# Fitting a nanobody to a greasy patch among charges

How does a binder cover hydrophobic side chains when charged ones lie all around them? Burying methionine and isoleucine is favorable, but stripping water from a neighboring glutamate is costly unless a polar partner takes its place. This largely helical site on a PRD domain-containing protein from Clostridiaceae poses that problem.

Target sequence: MEIYERLDILKMAGQISENTYEQVLRIIDYFNEEHLLQINEENGAMFITHLCIALRRMEQKEAIAGMEEEIYQEIRENSYYSRSKETLTHMEQLLGSTIPPEEKGYLMMHLCVLFEKTSAN

Starting nanobody (VHH): QVQLVESGGGLVQPGGSLRLSCAASGSISSGNLIGWYRQAPGKQRELVAHILGNSFKRYADSVKGRFTISRDNAKNTVYLQMNSLKPEDTAVYYCNEVDDGWGFYDDDEGVARGSWGQGTQVTVSS

Computed backbone of the complex, before any changes:
């Protein structure tokens, strides 16, 4: 399954709106252009899926519980923390909205893994 | 879908150590959440550890400080190092993809997503 097919399925299943679909496409292009990182099923399926779900919750104004503090500490100690934090800020600019703190934790975790994967190759 | 095969079990004395291996037949993405589960006779299968990427690791309270999960991307393998083994660690150990219970997926955190393999028996006895 390709990453664009995953997005199409999520939209067709009613799991994300047309607006979210377009926002995620712009974010995929951003990674390709600014990080020379082509997001695909192998490196980024979980990141894209969690991003879609986070954006859906933001549109629906659904709140979630934050992560345990132990997890936030592990994110801050990750080697890719600074790059991921800067990247998340740029993503907020592309989205035109601020991501709630409780969503940022999960997205930061997946961003750290995404950059870890591409650096190991 | 990736197939995962468990190995490394055996018979050890209390206080001993074993290293379990979870080898994939295809590529394990570093983005996939992989976990070790165990099932003792007459009990439900339970998640004992999981790993996301190479860095984000979680453990059941009953094994914290004794077990270590790790990943070797070059060998396409996830490991469970089990130290200070106790008789209550006796079980068949399985690895699988883990549903993290986040949003779009099933809300049951720790639920396995893939098919179960045969597992590897760990027996801790005098």
């Amino acid at each position: 399954m390709e990453i664009y097919e995953r997005l199409d399925i999520l939209k067709m299943a009613g799991q994300i709106s047309e607006n979210t679909y377009e926002q995620v496409l712009r974010i995929i292009d951003y990674f390709n252009e600014e990080h020379l990182l082509q997001i695909n099923e192998e490196n980024g399926a979980m990141f894209i899926t969690h991003l879609c779900i986070a954006l859906r919750r933001m549109e629906q104004k659904e709140a979630i519980a934050g992560m345990e503090e132990e997890i936030y500490q592990e994110i801050r100690e990750n080697s890719y923390y600074s790059r991921s934090k800067e990247t998340l800020t740029h993503m907020e600019q592309l989205l035109g909205s601020t991501i709630p703190p409780e969503e940022k934790g999960y997205l930061m975790m997946h961003l750290c893994v995404l950059f870890e994967k591409t650096s190991a190759n | 879908q990736v197939q995962l095969v468990e190995s490394g079990g055996g018979l050890v004395q209390p206080g001993g150590s074993l290293r379990l291996s979870c080898a994939a037949s295809g590529s394990i993405s570093s983005g996939n959440l992989i976990g070790w589960y165990r099932q003792a006779p007459g009990k439900q299968r339970e998640l004992v550890a999981h790993i996301l990427g190479n860095s984000f690791k979680r453990y059941a309270d009953s094994v914290k400080g004794r077990f270590t999960i790790s990943r070797d991307n070059a060998k396409n393998t996830v490991y469970l190092q089990m130290n200070s083994l106790k008789p209550e660690d006796t079980a068949v150990y399985y690895c699988n993809e883990v549903d993290d219970g986040w949003g779009f997926y099933d809300d049951d955190e720790g639920v396995a997503r893939g098919s179960w393999g045969q597992g590897t028996q760990v027996t801790v006895s005098s």

Every verdict on binding here, like every structure, is computed rather than measured. Numbering runs sequentially along each chain, not by an antibody scheme. Each variant is made from the best design so far, the incumbent, and judged against it. Residues belong to the nanobody unless marked as the target's.

## CDR3 and its CDR2 neighbors

What follows from p.Asn32Ser in CDR1 with p.Trp102Asp and p.Phe104Met in CDR3?

Prediction: The set is expected to help, and becomes the incumbent. Trp102 lay against target His50 and Tyr106; in a shifted pose, Asp102 forms a salt bridge with target Arg57 and meets target Ile64. Position 104 leaves target Leu10, Gln15 and Ile53, while position 32 still grazes target Met46. Ser30 and Asp106 gain hydrogen bonds to the target's backbone. The charge pairing plausibly contributes, but no mutation is isolated.

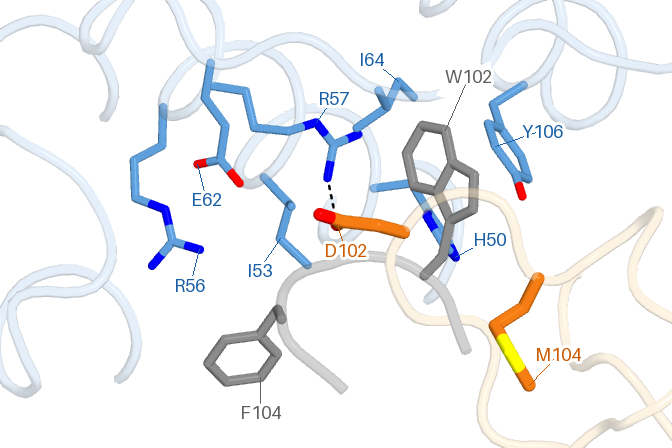
Mutations p.Trp102Asp and p.Phe104Met, old side chains gray and new ones orange, with target residues including His50, Arg57 and Ile64 in blue. Only one of the repeated predictions is pictured each time, with dashes for its possible hydrogen bonds; a bond that most other predictions lack is treated as absent in the text.

What does reversing a CDR2 charge with p.Arg58Glu do?

Prediction: It is expected to hurt badly. Arg58 lies along target Glu70 and Ile71 and pairs with target Glu74, whereas the variant finds no reliable pose. An acid among acids is probably repelled.

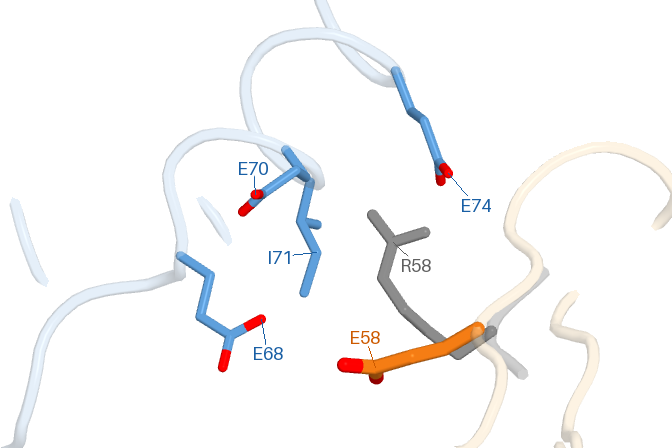
Mutation p.Arg58Glu beside target Glu68, Glu70, Ile71 and Glu74.

How does p.Asp106Leu fare in CDR3?

Prediction: This too is expected to hurt greatly. Asp106 touches target Ile71 and hydrogen-bonds to the backbone of target Glu68. Leucine's side chain cannot make that bond, which may be why this variant docks uncertainly.

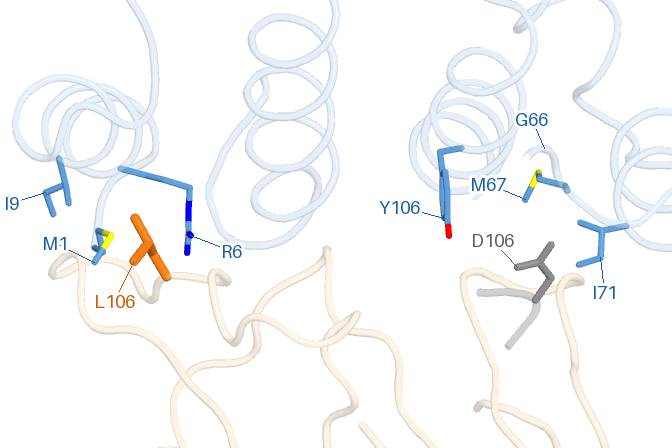
Mutation p.Asp106Leu, overlaid on the incumbent's pose, near target Met67, Ile71 and Tyr106.

What about p.Ser55Asn in CDR2 with p.Asp102Trp and p.Asp106Arg?

Prediction: Together they are expected to hurt severely, and no dependable pose remains. Ser55's hydrogen bond to target Glu116 and the polar contacts of both aspartates are all at stake, so blame cannot be assigned.

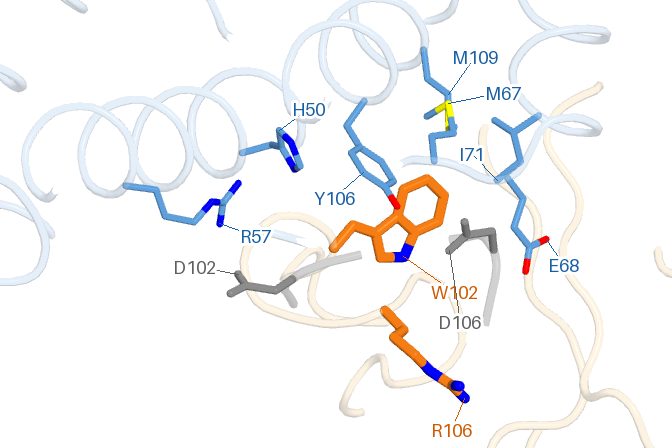
Mutations p.Asp102Trp and p.Asp106Arg with target His50, Arg57, Glu68 and Ile71.

## Across CDR1 and CDR2

What if p.Gly31Leu, p.Asn54Gly and p.Asp102Glu alter each loop at once?

Prediction: The combination is expected to hurt. Glu102 rests on target Ile53 without the salt bridge to target Arg57, suggesting that keeping a charge need not keep its geometry. Leu31 finds no lasting partner, and Gly54 retains the backbone hydrogen bond to target Glu116 but loses asparagine's packing there.

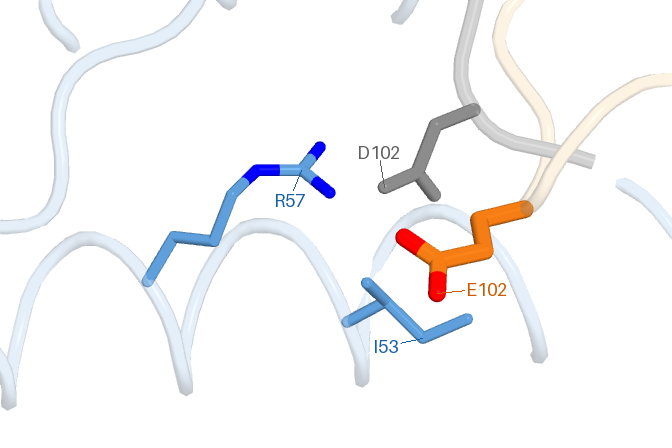
Mutation p.Asp102Glu near target Ile53 and Arg57, with the incumbent overlaid on the variant's pose.

And p.Ser30Asp paired with p.Arg58Met?

Prediction: Expect the pair to hurt greatly; the model cannot place it reliably. Ser30 sits against target Lys117 and bonds backbone to backbone with target Glu42, which might repel an aspartate. Methionine, meanwhile, cannot reproduce Arg58's salt bridge.

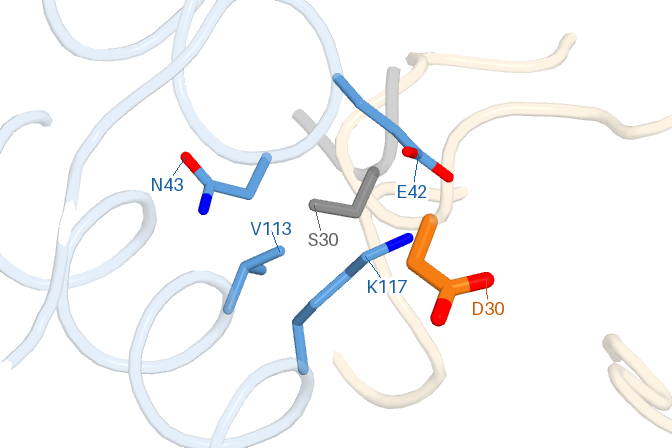
Mutation p.Ser30Asp beside target Glu42, Asn43 and Lys117.

What comes of p.Leu52Tyr alone, in CDR2?

Prediction: It is expected to help, and is carried forward. Leucine touched target Met109 and His110. Tyrosine keeps them, reaches target Met46 and Val113, and hydrogen-bonds to the histidine. A broad ring with a polar tip seems to suit this mixed surface, even though Ser30 and Asp106 lose their hydrogen bonds to the target's backbone.

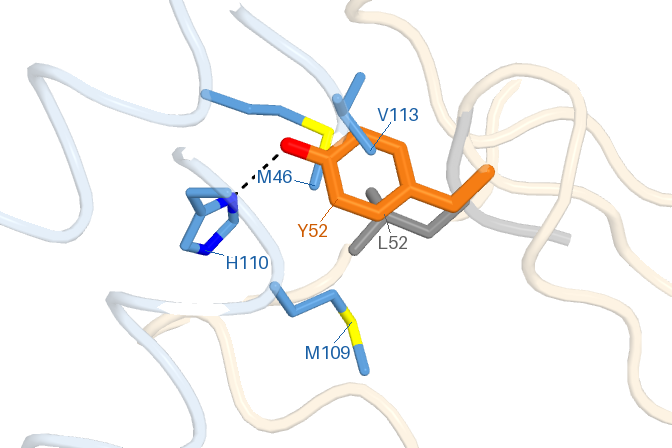
Mutation p.Leu52Tyr among target Met46, Met109, His110 and Val113.

## The rings around target Met109

How do p.Phe56Tyr in CDR2 and p.Gly103Val and p.Tyr105Phe in CDR3 fare together?

Prediction: They are expected to hurt badly, leaving the pose unresolved. Phe56 nestles among target Ile75, Met109, Cys112 and Val113, where a hydroxyl could be costly to bury. Valine might also crowd target His50 and His110, which Gly103 skims, and Tyr105, lying on target Ile71 and Met109, loses its hydroxyl.

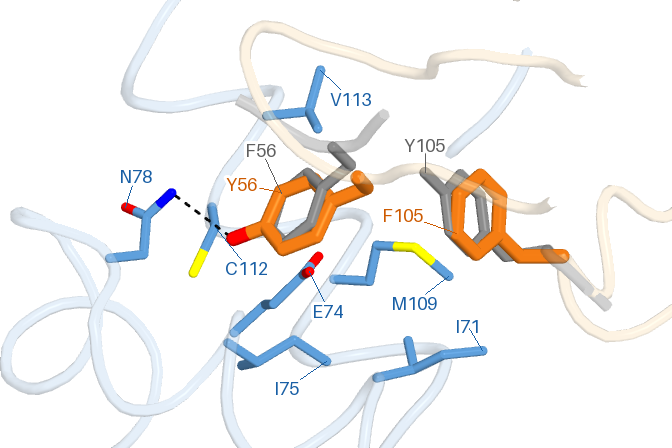
Mutations p.Phe56Tyr and p.Tyr105Phe with target Ile71, Ile75, Met109 and Val113.

What if one side chain shrinks and the other grows, through p.Phe56Ser and p.Tyr105Trp?

Prediction: The exchange is expected to hurt. The nanobody adopts a different pose, with Ser56 hydrogen-bonding to target Glu102 and Trp105 lacking a stable contact. Neither position still covers target Met109, a likely cost.

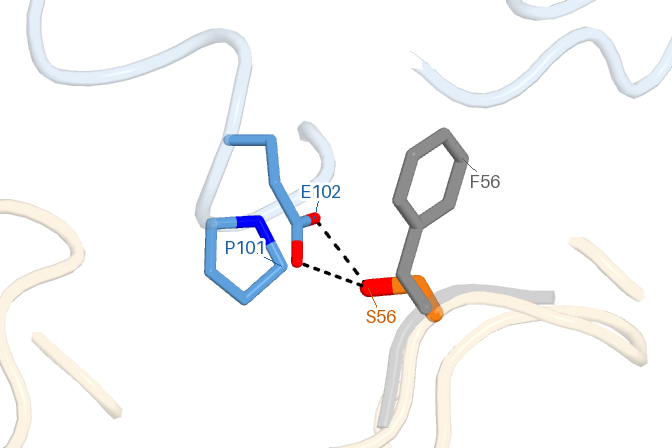
Mutation p.Phe56Ser near target Pro101 and Glu102, with the incumbent overlaid on the variant's pose.

## CDR2 beside target Val113 and Glu116

What happens when glycines gain side chains, in p.Gly31Leu and p.Gly53Ser?

Prediction: This variant is expected to hurt. Leu31 loses glycine's faint contacts. Where Gly53 only brushed target Val113 and Glu116, Ser53 presses on the valine and hydrogen-bonds to the glutamate. However, Asn54 loses its backbone bond to that glutamate, and Ser29 its bond to target Glu42.

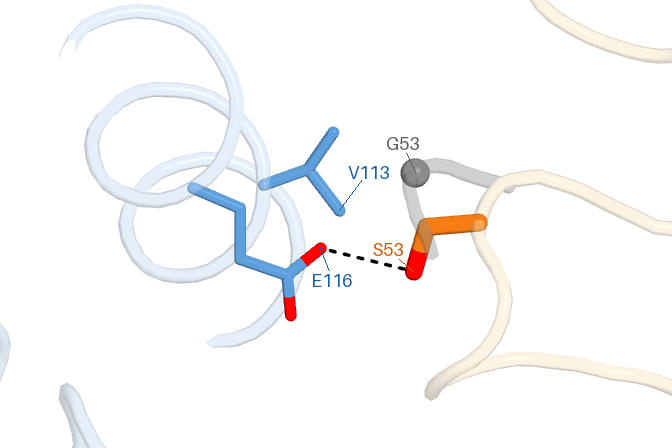
Mutation p.Gly53Ser with target Val113 and Glu116.

What does p.Gly53Ser do by itself?

Prediction: Alone, it is still expected to hurt. Ser53 again bonds to target Glu116 while Asn54's backbone bond disappears, and a new bond from Ser55 to target Asn78 does not compensate. An added hydrogen bond can apparently displace a better arrangement.

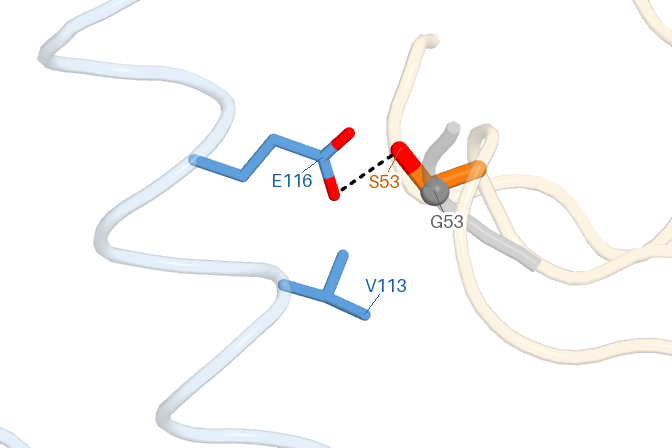
The lone mutation p.Gly53Ser beside target Val113 and Glu116.

And a hydrophobic choice there, p.Gly53Ile?

Prediction: Isoleucine is expected to hurt severely, with no trustworthy pose. Given the serine result, this position probably needs glycine's small size or backbone freedom.

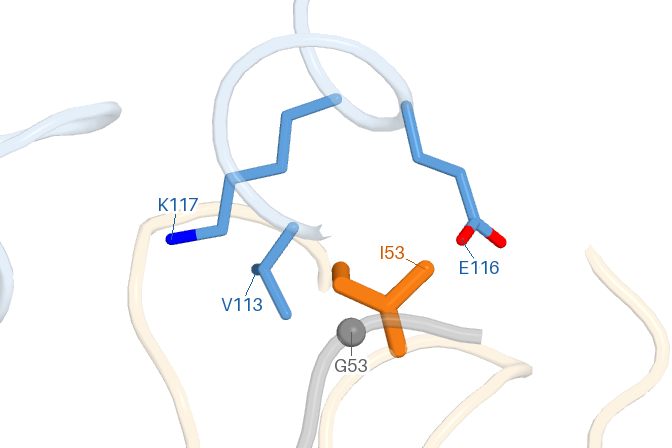
Mutation p.Gly53Ile near target Val113, Glu116 and Lys117.

What of p.Tyr52Asn and p.Arg58Glu, with p.Ala112Pro in CDR3?

Prediction: The trio is expected to hurt greatly, and docking becomes uncertain. It removes the ring covering target Met46 and Val113 and repeats a damaging charge reversal beside target Ile71. Ala112 had no persistent contact, so proline's share is unclear.

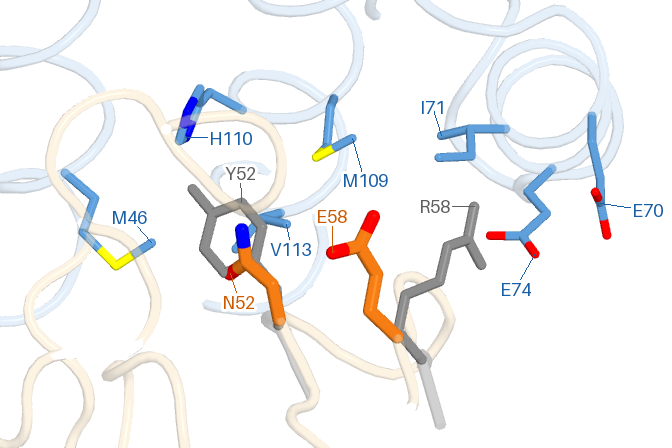
Mutations p.Tyr52Asn and p.Arg58Glu with target Met46, Ile71, Glu74 and His110.

How does p.Gly53Ser behave alongside p.Gly101Tyr in CDR3?

Prediction: These are expected to hurt badly, and no pose is convincing. Gly101 only grazed target Ile53. Serine alone cost less, so tyrosine seems to add trouble in this setting, though the contacts do not show how.

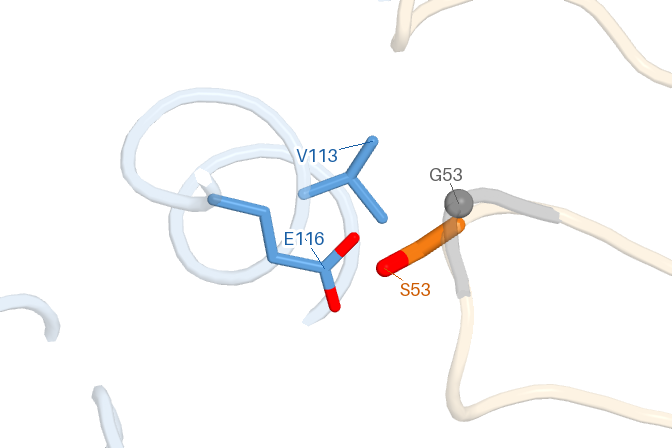
Mutation p.Gly53Ser, overlaid on the incumbent's pose, with target Val113 and Glu116.

## The acidic edge around target Glu68

What results from combining p.Gly31Leu, p.Gly101Tyr and p.Asp106Arg?

Prediction: They are expected to help, giving a new incumbent, although each has appeared in a losing variant. Leu31 and Arg106 hold no steady contact, Tyr101 merely brushes target Thr49, and Ser29 and Ser55 lose hydrogen bonds. Asp106, however, had already lost its bond to target Glu68 and sat near that residue's negative charge. Relief of repulsion is a plausible but unisolated explanation.

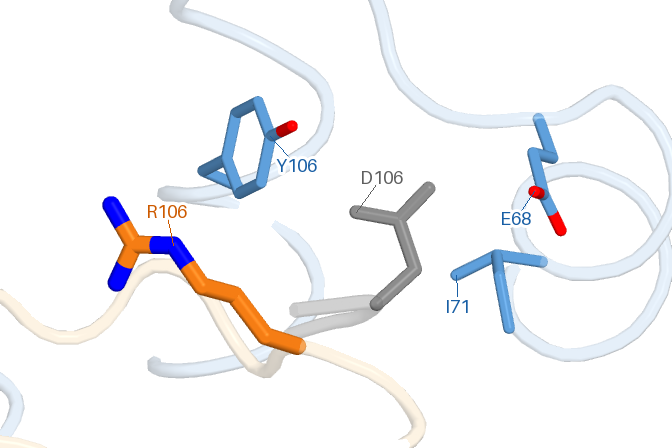
Mutation p.Asp106Arg near target Glu68, Ile71 and Tyr106.

Where do p.Leu31Trp, p.Arg58Lys and p.Tyr101Lys lead?

Prediction: Expect them to hurt severely, with no reliable placement. Of the replaced residues, only Arg58 is firmly engaged, now pairing with target Glu68 and resting on target Ile71. Lysine keeps the charge but may lack the necessary reach or shape; the other mutations could also be responsible.

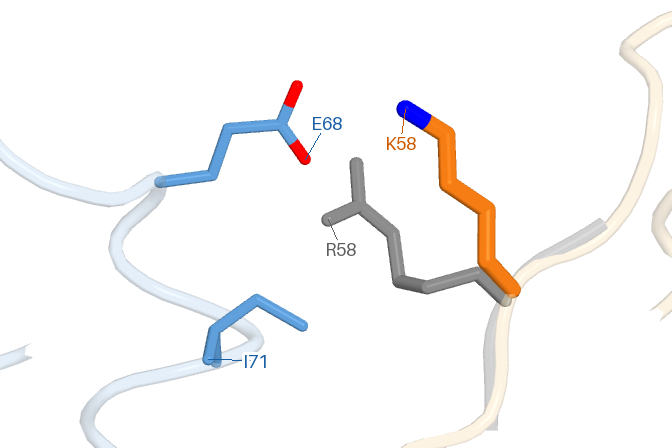
Mutation p.Arg58Lys, overlaid on the incumbent's pose, beside target Glu68 and Ile71.

What do p.Lys57Arg in CDR2 and p.Asp107Phe in CDR3 do?

Prediction: This pair is expected to help, and is kept. Position 57 skims target Glu74 before and after. Phe107 has no stable partner but replaces another acid near target Glu68, perhaps easing repulsion. Elsewhere, Ser29 and Ser55 gain hydrogen bonds to target Glu42 and Glu116 respectively, and Tyr105 settles against target Ile71.

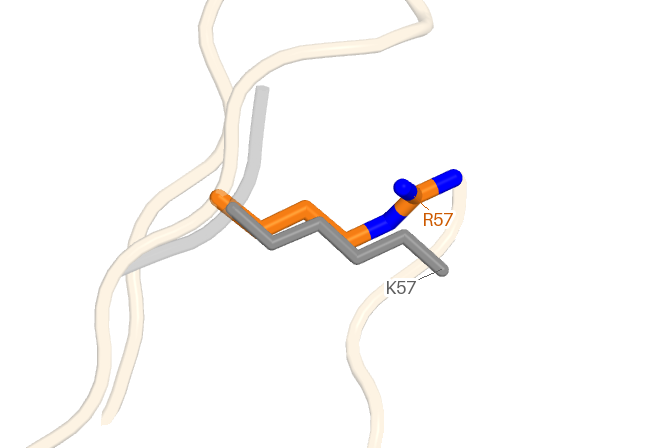
Mutation p.Lys57Arg, with no target residue near enough to draw.

## Around target His50 and His110

What is the effect of p.Tyr52Ile and p.Asn54Val with p.Asp102Ser?

Prediction: The set is expected to hurt greatly. Val54 and Ser102 preserve backbone hydrogen bonds to target Glu116 and His50 respectively. Ile52 keeps only target Met109, surrendering tyrosine's wider packing and its bond to target His110. That is the likeliest cause, though Ser29 and Tyr105 also lose contacts.

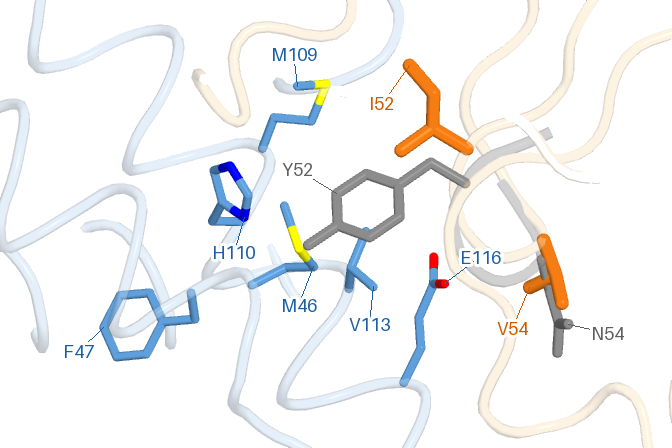
Mutations p.Tyr52Ile and p.Asn54Val with target Met46, Met109, His110 and Glu116.

## The whole interface

The best design carries p.Gly31Leu, p.Asn32Ser, p.Leu52Tyr, p.Lys57Arg, p.Gly101Tyr, p.Trp102Asp, p.Phe104Met, p.Asp106Arg and p.Asp107Phe. Its interface is confidently modelled and predicted to be far better than the starting one.

Its sequence: QVQLVESGGGLVQPGGSLRLSCAASGSISSLSLIGWYRQAPGKQRELVAHIYGNSFRRYADSVKGRFTISRDNAKNTVYLQMNSLKPEDTAVYYCNEVDDYDGMYRFDEGVARGSWGQGTQVTVSS

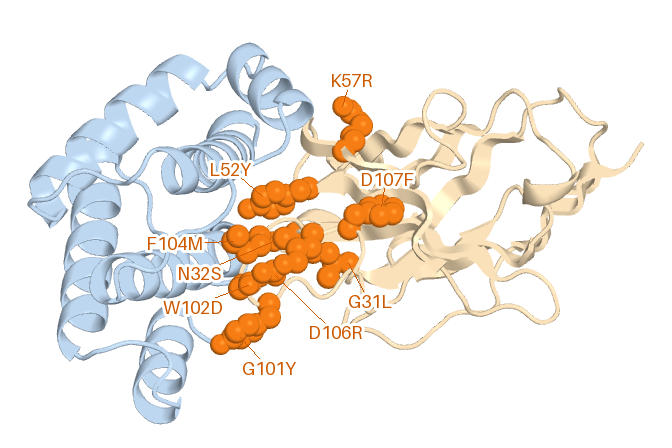
The final complex, target pale blue and nanobody pale orange, with side chains that differ from the start as orange spheres.

What does this target want? The predictions favor an aromatic core around target Met109: tyrosine at 52 to pack broadly and bond to target His110, supported by Phe56 and Tyr105, which are only tested in combination. They favor arginine at 58, facing the target's acidic edge, and glycine at 53. Small polar side chains at 29, 32 and 55 supply surrounding hydrogen bonds, as do the backbones at 54, 102 and 103.

The predictions disfavor an acid at 58, bulk at 53 and loss of the core rings. More tentatively, they disfavor acids at 106 and 107 when these sit near target Glu68 without a compensating hydrogen bond.